User: What surface does this nanobody cover on its target, a rhodanese from a Chromatiales bacterium?

Target sequence: MKLKLGSKELVARAEREIETLTPGEVNERIGKEDVLLIDVRDYRELKKEGKIAGSINVPRGLLEFWIDPDSPYYKDFFDQAEEIIFHCALGLRSALAAQTVRKMGFENVSHMGGGFSQWVEDIGQVESVEK

Starting nanobody: QVQLVESGGGLVQAGDSLRLACAASGIIFDFADMGWFRQAPGKEREYIARITPFTDTTYYADSVKGRYTISRDNAKNTAYLQMNSLKPEDTANYYCAAIVLAPEDGGLFLEYYWGQGTQVTVSS

Predicted starting complex, target first:
């Protein structure tokens, strides 16, 4: 199979269009009431590796349906969001997630560069998830 | 089989510079985050720097910020660490790491590969 546009270039384009925050910048913002930190990893990744305290898991494959207030799958924790920050394991899926949500019309969106792995190095706060 | 081979370590004096290299094989280098860590005797391994594969975005630990520069050459499957203004406190075994996502039942899990290390000794 030959693709016109591969995942590497898709992520690079997303990062040119959206704001990429360092883990330190994310840590400074997530204490605020109207800021959502959205973890787009699969729940099994959270169970194995832990999560950032205060983050909400919205798996990447469900995002477009859970964030849309006109869909029957809408999650009401999005009601209060004035800023949304996405993250995943390494910052690949989250760049695409942020780009998608910006295309859907939510402008105040960014993602955490380096993902959960960089968060562990820079901040180190990790919460276990019940098995 | 994944192999990471560090080179460029040695004995230098305070204020000197060194450049470390990490040659990688057995991974798809263009999809790997590359990082450097160090471990001094009797201490825990310390994160130093990381560089992303797609955009070459760099991250540094506070202890080396401004003195160290991480880079990568995807054509050579090699990551580099330029170390300037070295101090005796920088003396450690320096390890290259490759960080990838390994697919497993419904997820993409972090997997770390490590080199054997290269010793850097900075005399006063």
């Amino acid at each position: 199979m030959k693709l016109k546009l591969g995942s590497k270039e898709l992520v690079a384009r997303a990062e040119r269009e959206i704001e990429t925050l360092t883990p330190g910048e994310v840590n400074e913002r997530i204490g605020k009431e109207d800021v959502l930190l959205i973890d787009v990893r699969d729940y099994r990744e959270l169970k194995k590796e832990g999560k950032i305290a205060g983050s909400i898991n919205v798996p990447r494959g469900l995002l477009e349906f859970w964030i849309d207030p006109d869909s029957p799958y809408y999650k009401d924790f999005f009601d209060q969001a004035e800023e949304i920050i996405f993250h995943c394991a390494l910052g690949l899926r989250s760049a695409l997630a942020a780009q998608t949500v910006r295309k859907m019309g939510f402008e105040n969106v960014s993602h955490m560069g380096g993902g959960f792995s960089q968060w562990v190095e820079d901040i180190g706060q990790v919460e276990s998830v019940e098995k | 089989q994944v192999q990471l081979v560090e080179s460029g370590g040695g004995l230098v004096q305070a204020g000197d510079s060194l450049r470390l290299a990490c040659a990688a094989s057995g991974i798809i280098f263009d999809f790997a985050d590359m990082g450097w860590f160090r471990q001094a005797p009797g201490k825990e391994r310390e994160y130093i720097a990381r560089i992303t594969p797609f955009t070459d975005t760099t991250y540094y630990a506070d202890s080396v910020k401004g003195r160290y520069t991480i880079s990568r050459d995807n054509a050579k499957n090699t990551a580099y660490l330029q170390m300037n203004s070295l101090k005796p406190e920088d003396t450690a075994n320096y390890y290259c790491a490759a960080i990838v996502l390994a697919p497993e039942d419904g997820g993409l899990f972090l997997e770390y590969y490590w080199g054997q290390g290269t010793q850097v000794t900075v005399s006063s």

Model: It covers several helices and the loops beside them. With each chain numbered sequentially, the binder's CDR2 lies against target Lys8, Val11, Leu92 and the stretch from Gly113 to Gln118. CDR3 meets a charged helix bearing Arg44, Glu45, Lys48 and Glu49, along with the hydrophobic Ala89 and Leu90. Framework residues Phe37 and Tyr47 rest on target Glu121. All the structures and binding effects here, however plausible, are computed and not measured.

User: What happens with the binder mutations Leu101→Met and Gly107→Ala in CDR3?

Model: The modelled interface improves, making this candidate the best design so far. Leu101 packs against target Leu90, while the longer, more flexible methionine also reaches Ala89. Position 107 stays at the fringe, grazing target Asp42 and Arg44 instead of Asp42 and Glu45, and binder Leu108 loses contact with Arg93. Both mutations carry forward, though their contributions cannot be separated here.

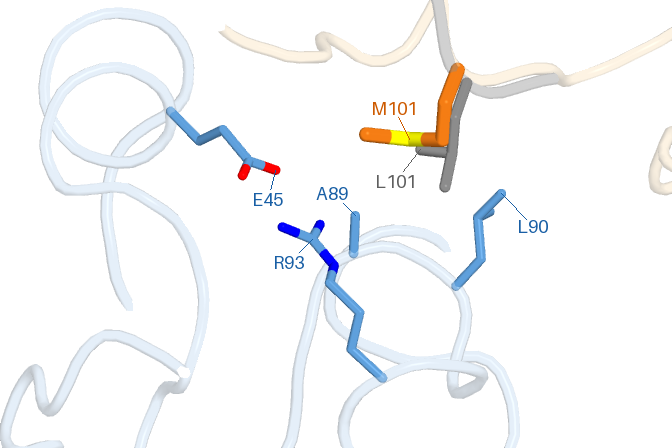
Leu101→Met near target Ala89 and Leu90, with the old side chain gray, the new one orange and target residues blue. These views use one predicted model apiece and draw its polar contacts as dashes; only those that persist from model to model count as bonds in the text.

User: And Tyr59→Leu in CDR2 with Phe109→Glu in CDR3?

Model: The modelled interface deteriorates sharply, and both are dropped. Tyr59 normally hydrogen-bonds to the backbone of target Gly113 and Gly114 and leans on Gln118, while Phe109 lies across Arg44, Glu45 and Lys48. The candidate has no reliable predicted placement, so its new contacts are unknown. Losing either aromatic ring could be responsible.

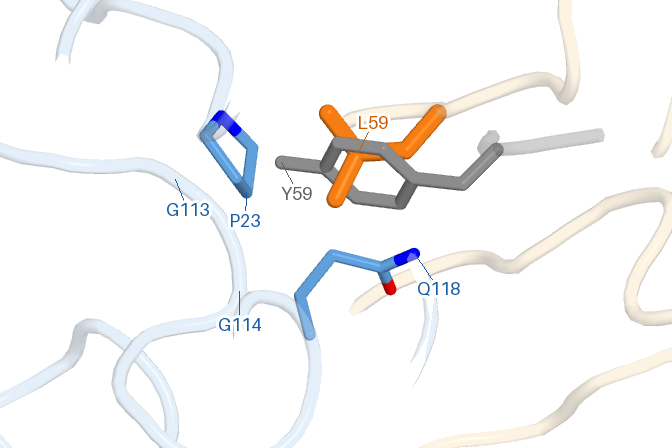
Tyr59→Leu beside target Pro23, Gly113, Gly114 and Gln118.

User: What about Thr57→Arg in CDR2?

Model: This improves the modelled interface and is kept. Threonine makes no consistent contact, whereas arginine forms a salt bridge with target Glu15 and both hydrogen-bonds to and packs against Thr20. Its length and positive charge probably let it use a polar patch that threonine cannot reach. Binder Thr55 also gains contact with Glu15, and Tyr59 with Pro23.

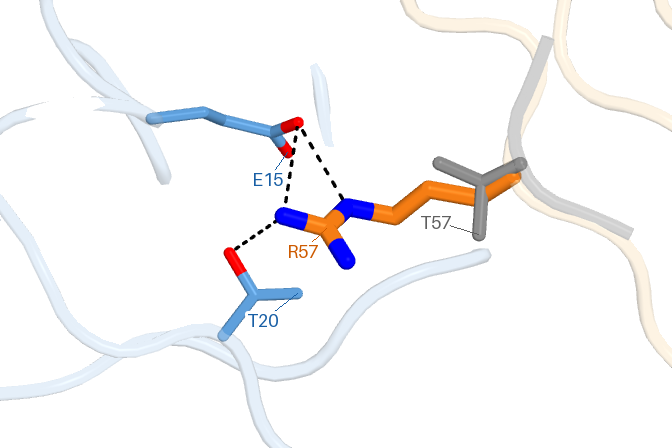
Thr57→Arg with target Glu15 and Thr20.

User: What does Met101→Leu do, restoring the original residue?

Model: The modelled interface improves, so leucine stays, alongside Ala107 and Arg57. It touches only target Leu90 where methionine also touches Ala89, but the binder's backbone gains hydrogen bonds from Gly106 to Arg44 and from Leu110 to Glu49. Leucine may seat the whole loop better. This also hints that the earlier paired gain owes more to Ala107 than to methionine.

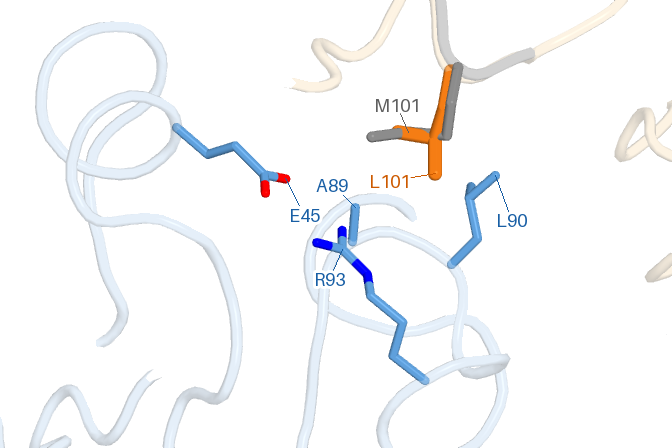
Met101→Leu near target Glu45, Ala89, Leu90 and Arg93.

User: How does Phe31→Asp in CDR1 fare together with Arg57→Thr?

Model: Badly: the modelled interface deteriorates a great deal, and neither is retained. Phe31 only brushes target Ser7, and aspartate finds no steady partner. Threonine gives up arginine's links to Glu15 and Thr20. The salt bridge from binder Asp30 to target Lys8 also goes, as does Thr55's packing on Glu15. Since arginine helps on its own, its removal probably explains part of the loss, but Asp31 may add to it.

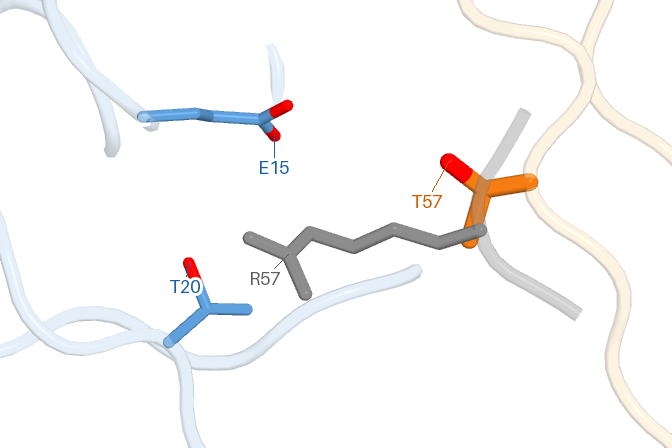
Arg57→Thr with target Glu15 and Thr20.

User: What comes of Asp30→Asn in CDR1 plus Phe54→Leu in CDR2?

Model: The modelled interface deteriorates, so the best design so far stands. Neutral asparagine cannot keep aspartate's salt bridge to target Lys8. Leucine meets the same Lys8, Val11 and Leu92 as phenylalanine, though with a smaller surface, and binder Thr55 loses contact with Ala12. The missing charge, the smaller side chain or both could account for the result.

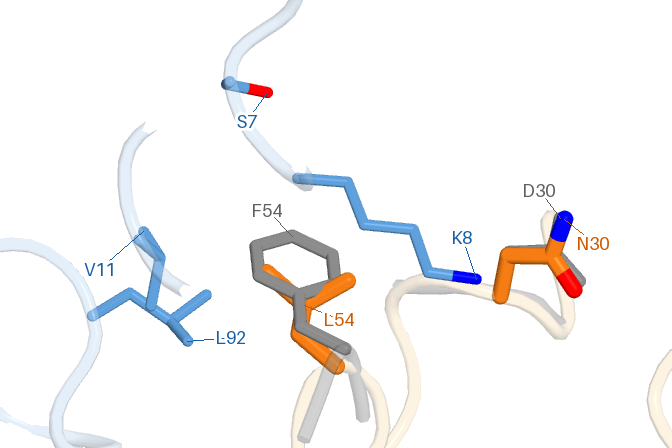
Phe54→Leu and Asp30→Asn near target Ser7, Lys8, Val11 and Leu92.

User: And Leu101→Ile?

Model: A large deterioration of the modelled interface follows, and leucine remains. It packs on target Leu90, whereas the isoleucine candidate cannot be placed with confidence. The two residues are isomers, but isoleucine branches right next to the backbone. Since leucine and methionine both give a defined contact, that early branch may distort CDR3.

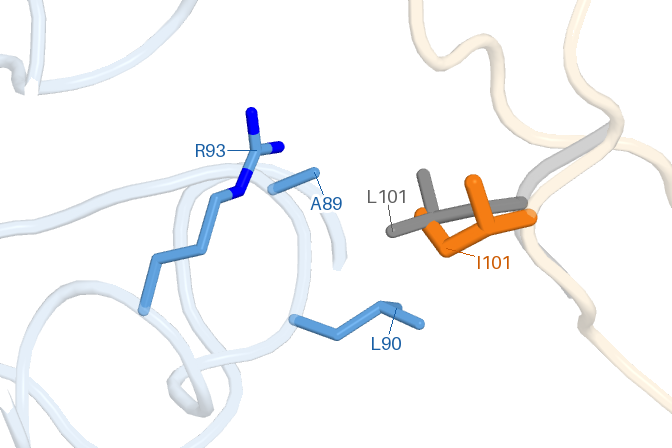
Leu101→Ile near target Ala89, Leu90 and Arg93.

User: What is the effect of Gly106→Ala, also in CDR3?

Model: The modelled interface deteriorates markedly, and the mutation is discarded. Glycine's backbone hydrogen-bonds to target Arg44, while alanine hardly reaches that residue. Glycine can adopt backbone angles that are unfavorable for other amino acids, so even a methyl group may disturb the turn that presents this bond.

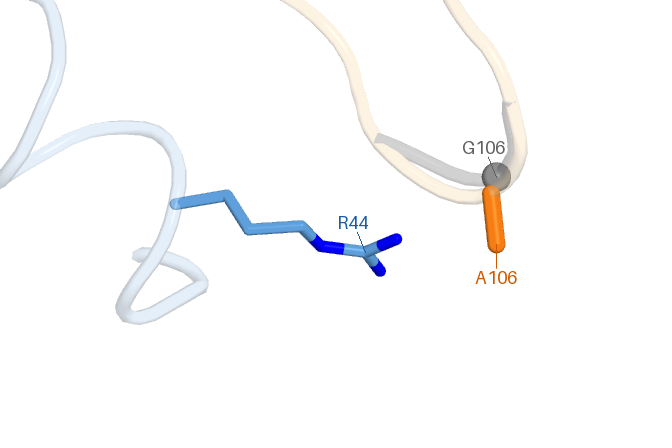
Gly106→Ala beside target Arg44.

User: What about Tyr112→Gln at the end of CDR3?

Model: The modelled interface is essentially unchanged, and tyrosine stays. It only skims target Ser117 and Glu121, and glutamine makes no lasting contact. Binder Arg50 gains a salt bridge to Glu121 while Leu110 loses its backbone hydrogen bond to Glu49, changes that may offset each other.

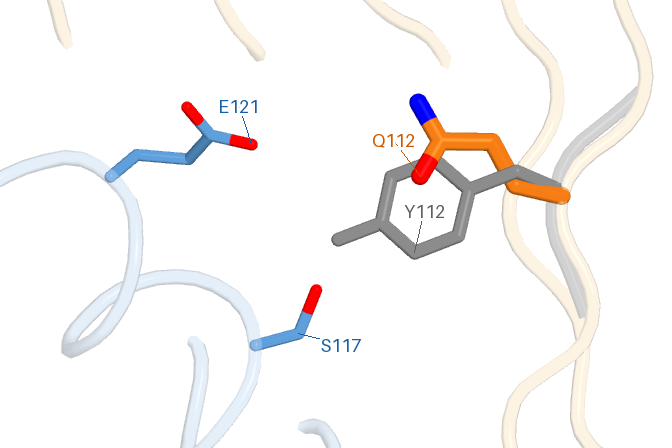
Tyr112→Gln near target Ser117 and Glu121.

User: How do Phe54→Glu and Tyr59→Ile work out together?

Model: They cause the modelled interface to deteriorate severely, and both are set aside. Glutamate still lies against target Lys8, Val11 and Leu92, but puts a charge on a largely hydrophobic patch. Isoleucine keeps Tyr59's contact with Gln118 and loses its packing and hydrogen bond at Gly113. Elsewhere, binder Asp30 trades its Lys8 salt bridge for a backbone hydrogen bond, Arg50 and Thr55 lose packing, and Tyr47 and Arg57 gain some. Either mutation could be costly.

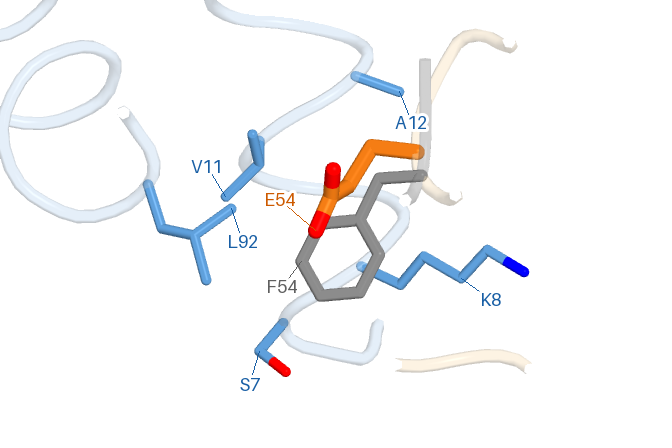
Phe54→Glu among target Ser7, Lys8, Val11, Ala12 and Leu92.

User: What does Pro53→Leu do in CDR2?

Model: The modelled interface improves greatly, and this candidate becomes the best design so far. Proline touches only target Leu92, while leucine spans Leu90 and Leu92, probably burying more of that hydrophobic surface. Binder Arg50 gains a salt bridge to Glu121, Tyr112 hydrogen-bonds to the same residue, and Tyr59 reaches Thr22. Thr55 gives up packing on Ala12 and a hydrogen bond to Glu15, apparently a small price.

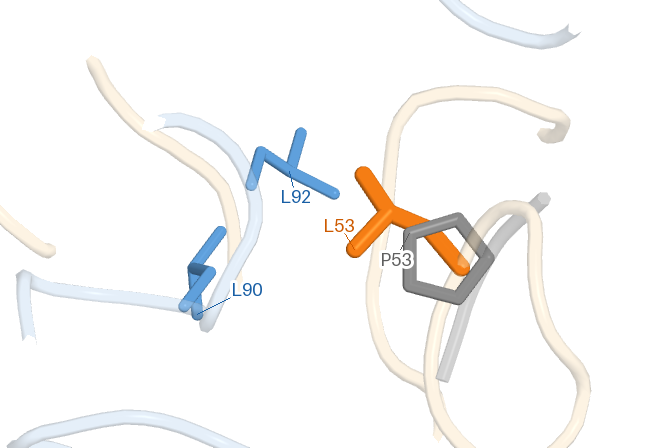
Pro53→Leu with target Leu90 and Leu92.

User: And Asp105→Tyr in CDR3?

Model: Here the modelled interface deteriorates, so aspartate is retained. Both residues hydrogen-bond to target Arg44 through their backbone, and the tyrosine ring adds no contact. The contacts do not explain the loss.

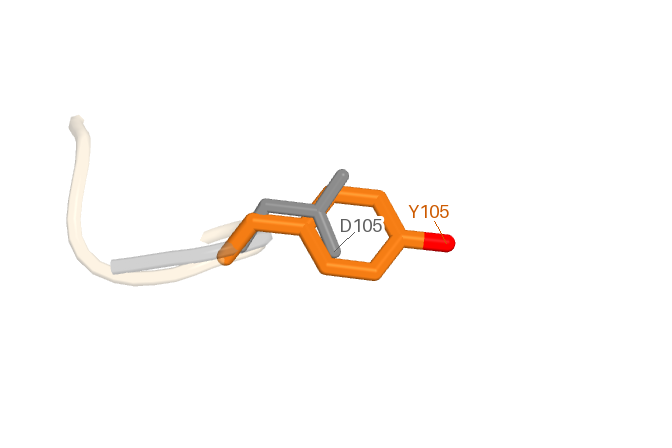
Asp105→Tyr, with no target residue close enough to be drawn.

User: What happens with Arg50→Tyr in CDR2?

Model: The deterioration in the modelled interface is large, and Arg50 stays. Arginine hydrogen-bonds to target Ser117, including its backbone, and to Gln118, packs on both and forms a salt bridge with Glu121. Tyrosine keeps just a hydrogen bond to Ser117 and packing on Gln118, and binder Leu53 slips off Leu90. A neutral ring with one hydroxyl seems unable to replace a charged group that donates hydrogen bonds in several directions.

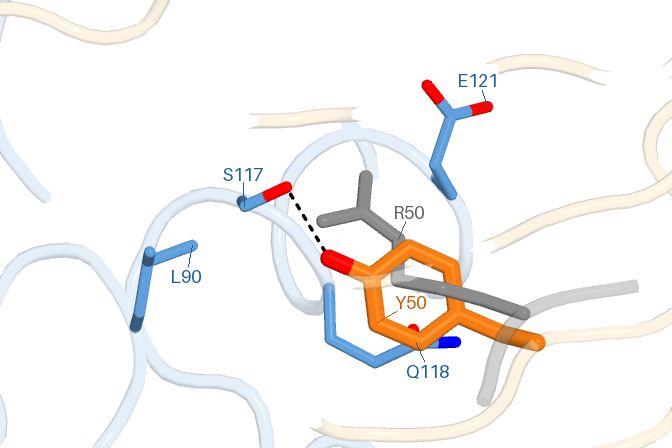
Arg50→Tyr near target Leu90, Ser117, Gln118 and Glu121.

User: How about Tyr59→Asp combined with Phe109→Ile?

Model: The modelled interface deteriorates steeply, and neither carries forward. Tyr59 covers target Thr22, Pro23, Gly113 and Gln118 and hydrogen-bonds to the Gly113 backbone. Aspartate contacts only Gln118, adding a hydrogen bond there, and brings a negative charge close to target Asp122. Ile109 keeps Glu45 and Lys48 but misses Arg44, and binder Arg50 loses its salt bridge. Repulsion and reduced packing are both plausible causes.

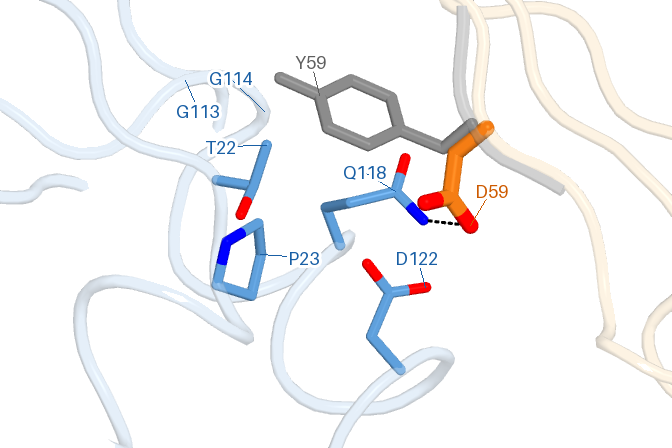
Tyr59→Asp near target Thr22, Pro23, Gly113, Gln118 and Asp122.

User: And Phe109→Trp on its own?

Model: With tryptophan the modelled interface deteriorates, so phenylalanine is kept. The larger ring still meets target Arg44 and Lys48 but loses Glu45. Its binder neighbors suffer too: Glu104 loses its salt bridge to Lys48, Ala107 its packing on Arg44, and Leu110 its backbone hydrogen bond to Glu49. The extra bulk probably shifts CDR3 against this helix.

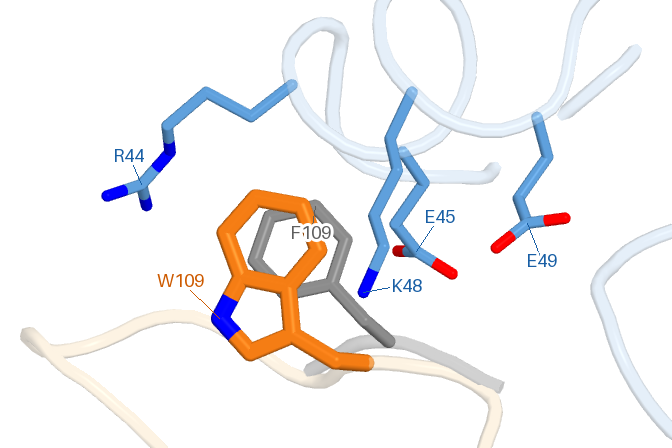
Phe109→Trp against target Arg44, Glu45, Lys48 and Glu49.

User: Which design is best overall?

Model: The one carrying Pro53→Leu, Thr57→Arg and Gly107→Ala. Its modelled interface is confidently placed and greatly improved over the start.

Final nanobody: QVQLVESGGGLVQAGDSLRLACAASGIIFDFADMGWFRQAPGKEREYIARITLFTDRTYYADSVKGRYTISRDNAKNTAYLQMNSLKPEDTANYYCAAIVLAPEDGALFLEYYWGQGTQVTVSS

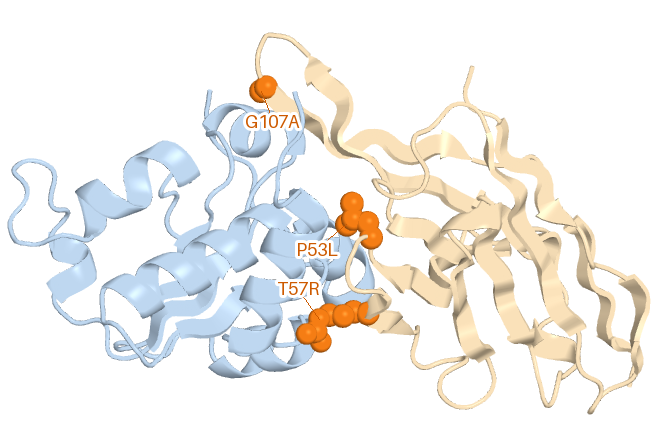
The whole final complex, with the target pale blue, the binder pale orange and side chains that differ from the start as orange spheres.

User: So what does this target want from a binder?

Model: The predictions favor hydrophobic side chains over the target's Val11, Ala89, Leu90 and Leu92, supplied by binder Leu53, Phe54, Leu101 and Leu110. Shape matters, as leucine at 101 does better than methionine and far better than isoleucine. They also favor long, positive side chains facing acidic residues, with Arg50 reaching target Glu121 through a network at Ser117 and Gln118, and Arg57 reaching Glu15 and Thr20.

Along the helix from target Arg44 to Glu49, they favor Phe109 lying across the side chains, Glu104 pairing with Lys48, and backbone hydrogen bonds from Asp105, Gly106 and Leu110, with a small Ala107 against Arg44. Tyr59 over target Gly113 and Asp30 near Lys8 look worth keeping, although they, like Phe54, are only ever replaced alongside another mutation. Position 112 appears more tolerant.

The predictions argue against anything larger than glycine at 106, isoleucine at 101, tryptophan at 109, and tyrosine at 50 or 105. Less certainly, they disfavor negative charge at 54, over the hydrophobic patch, or at 59, beside target Asp122.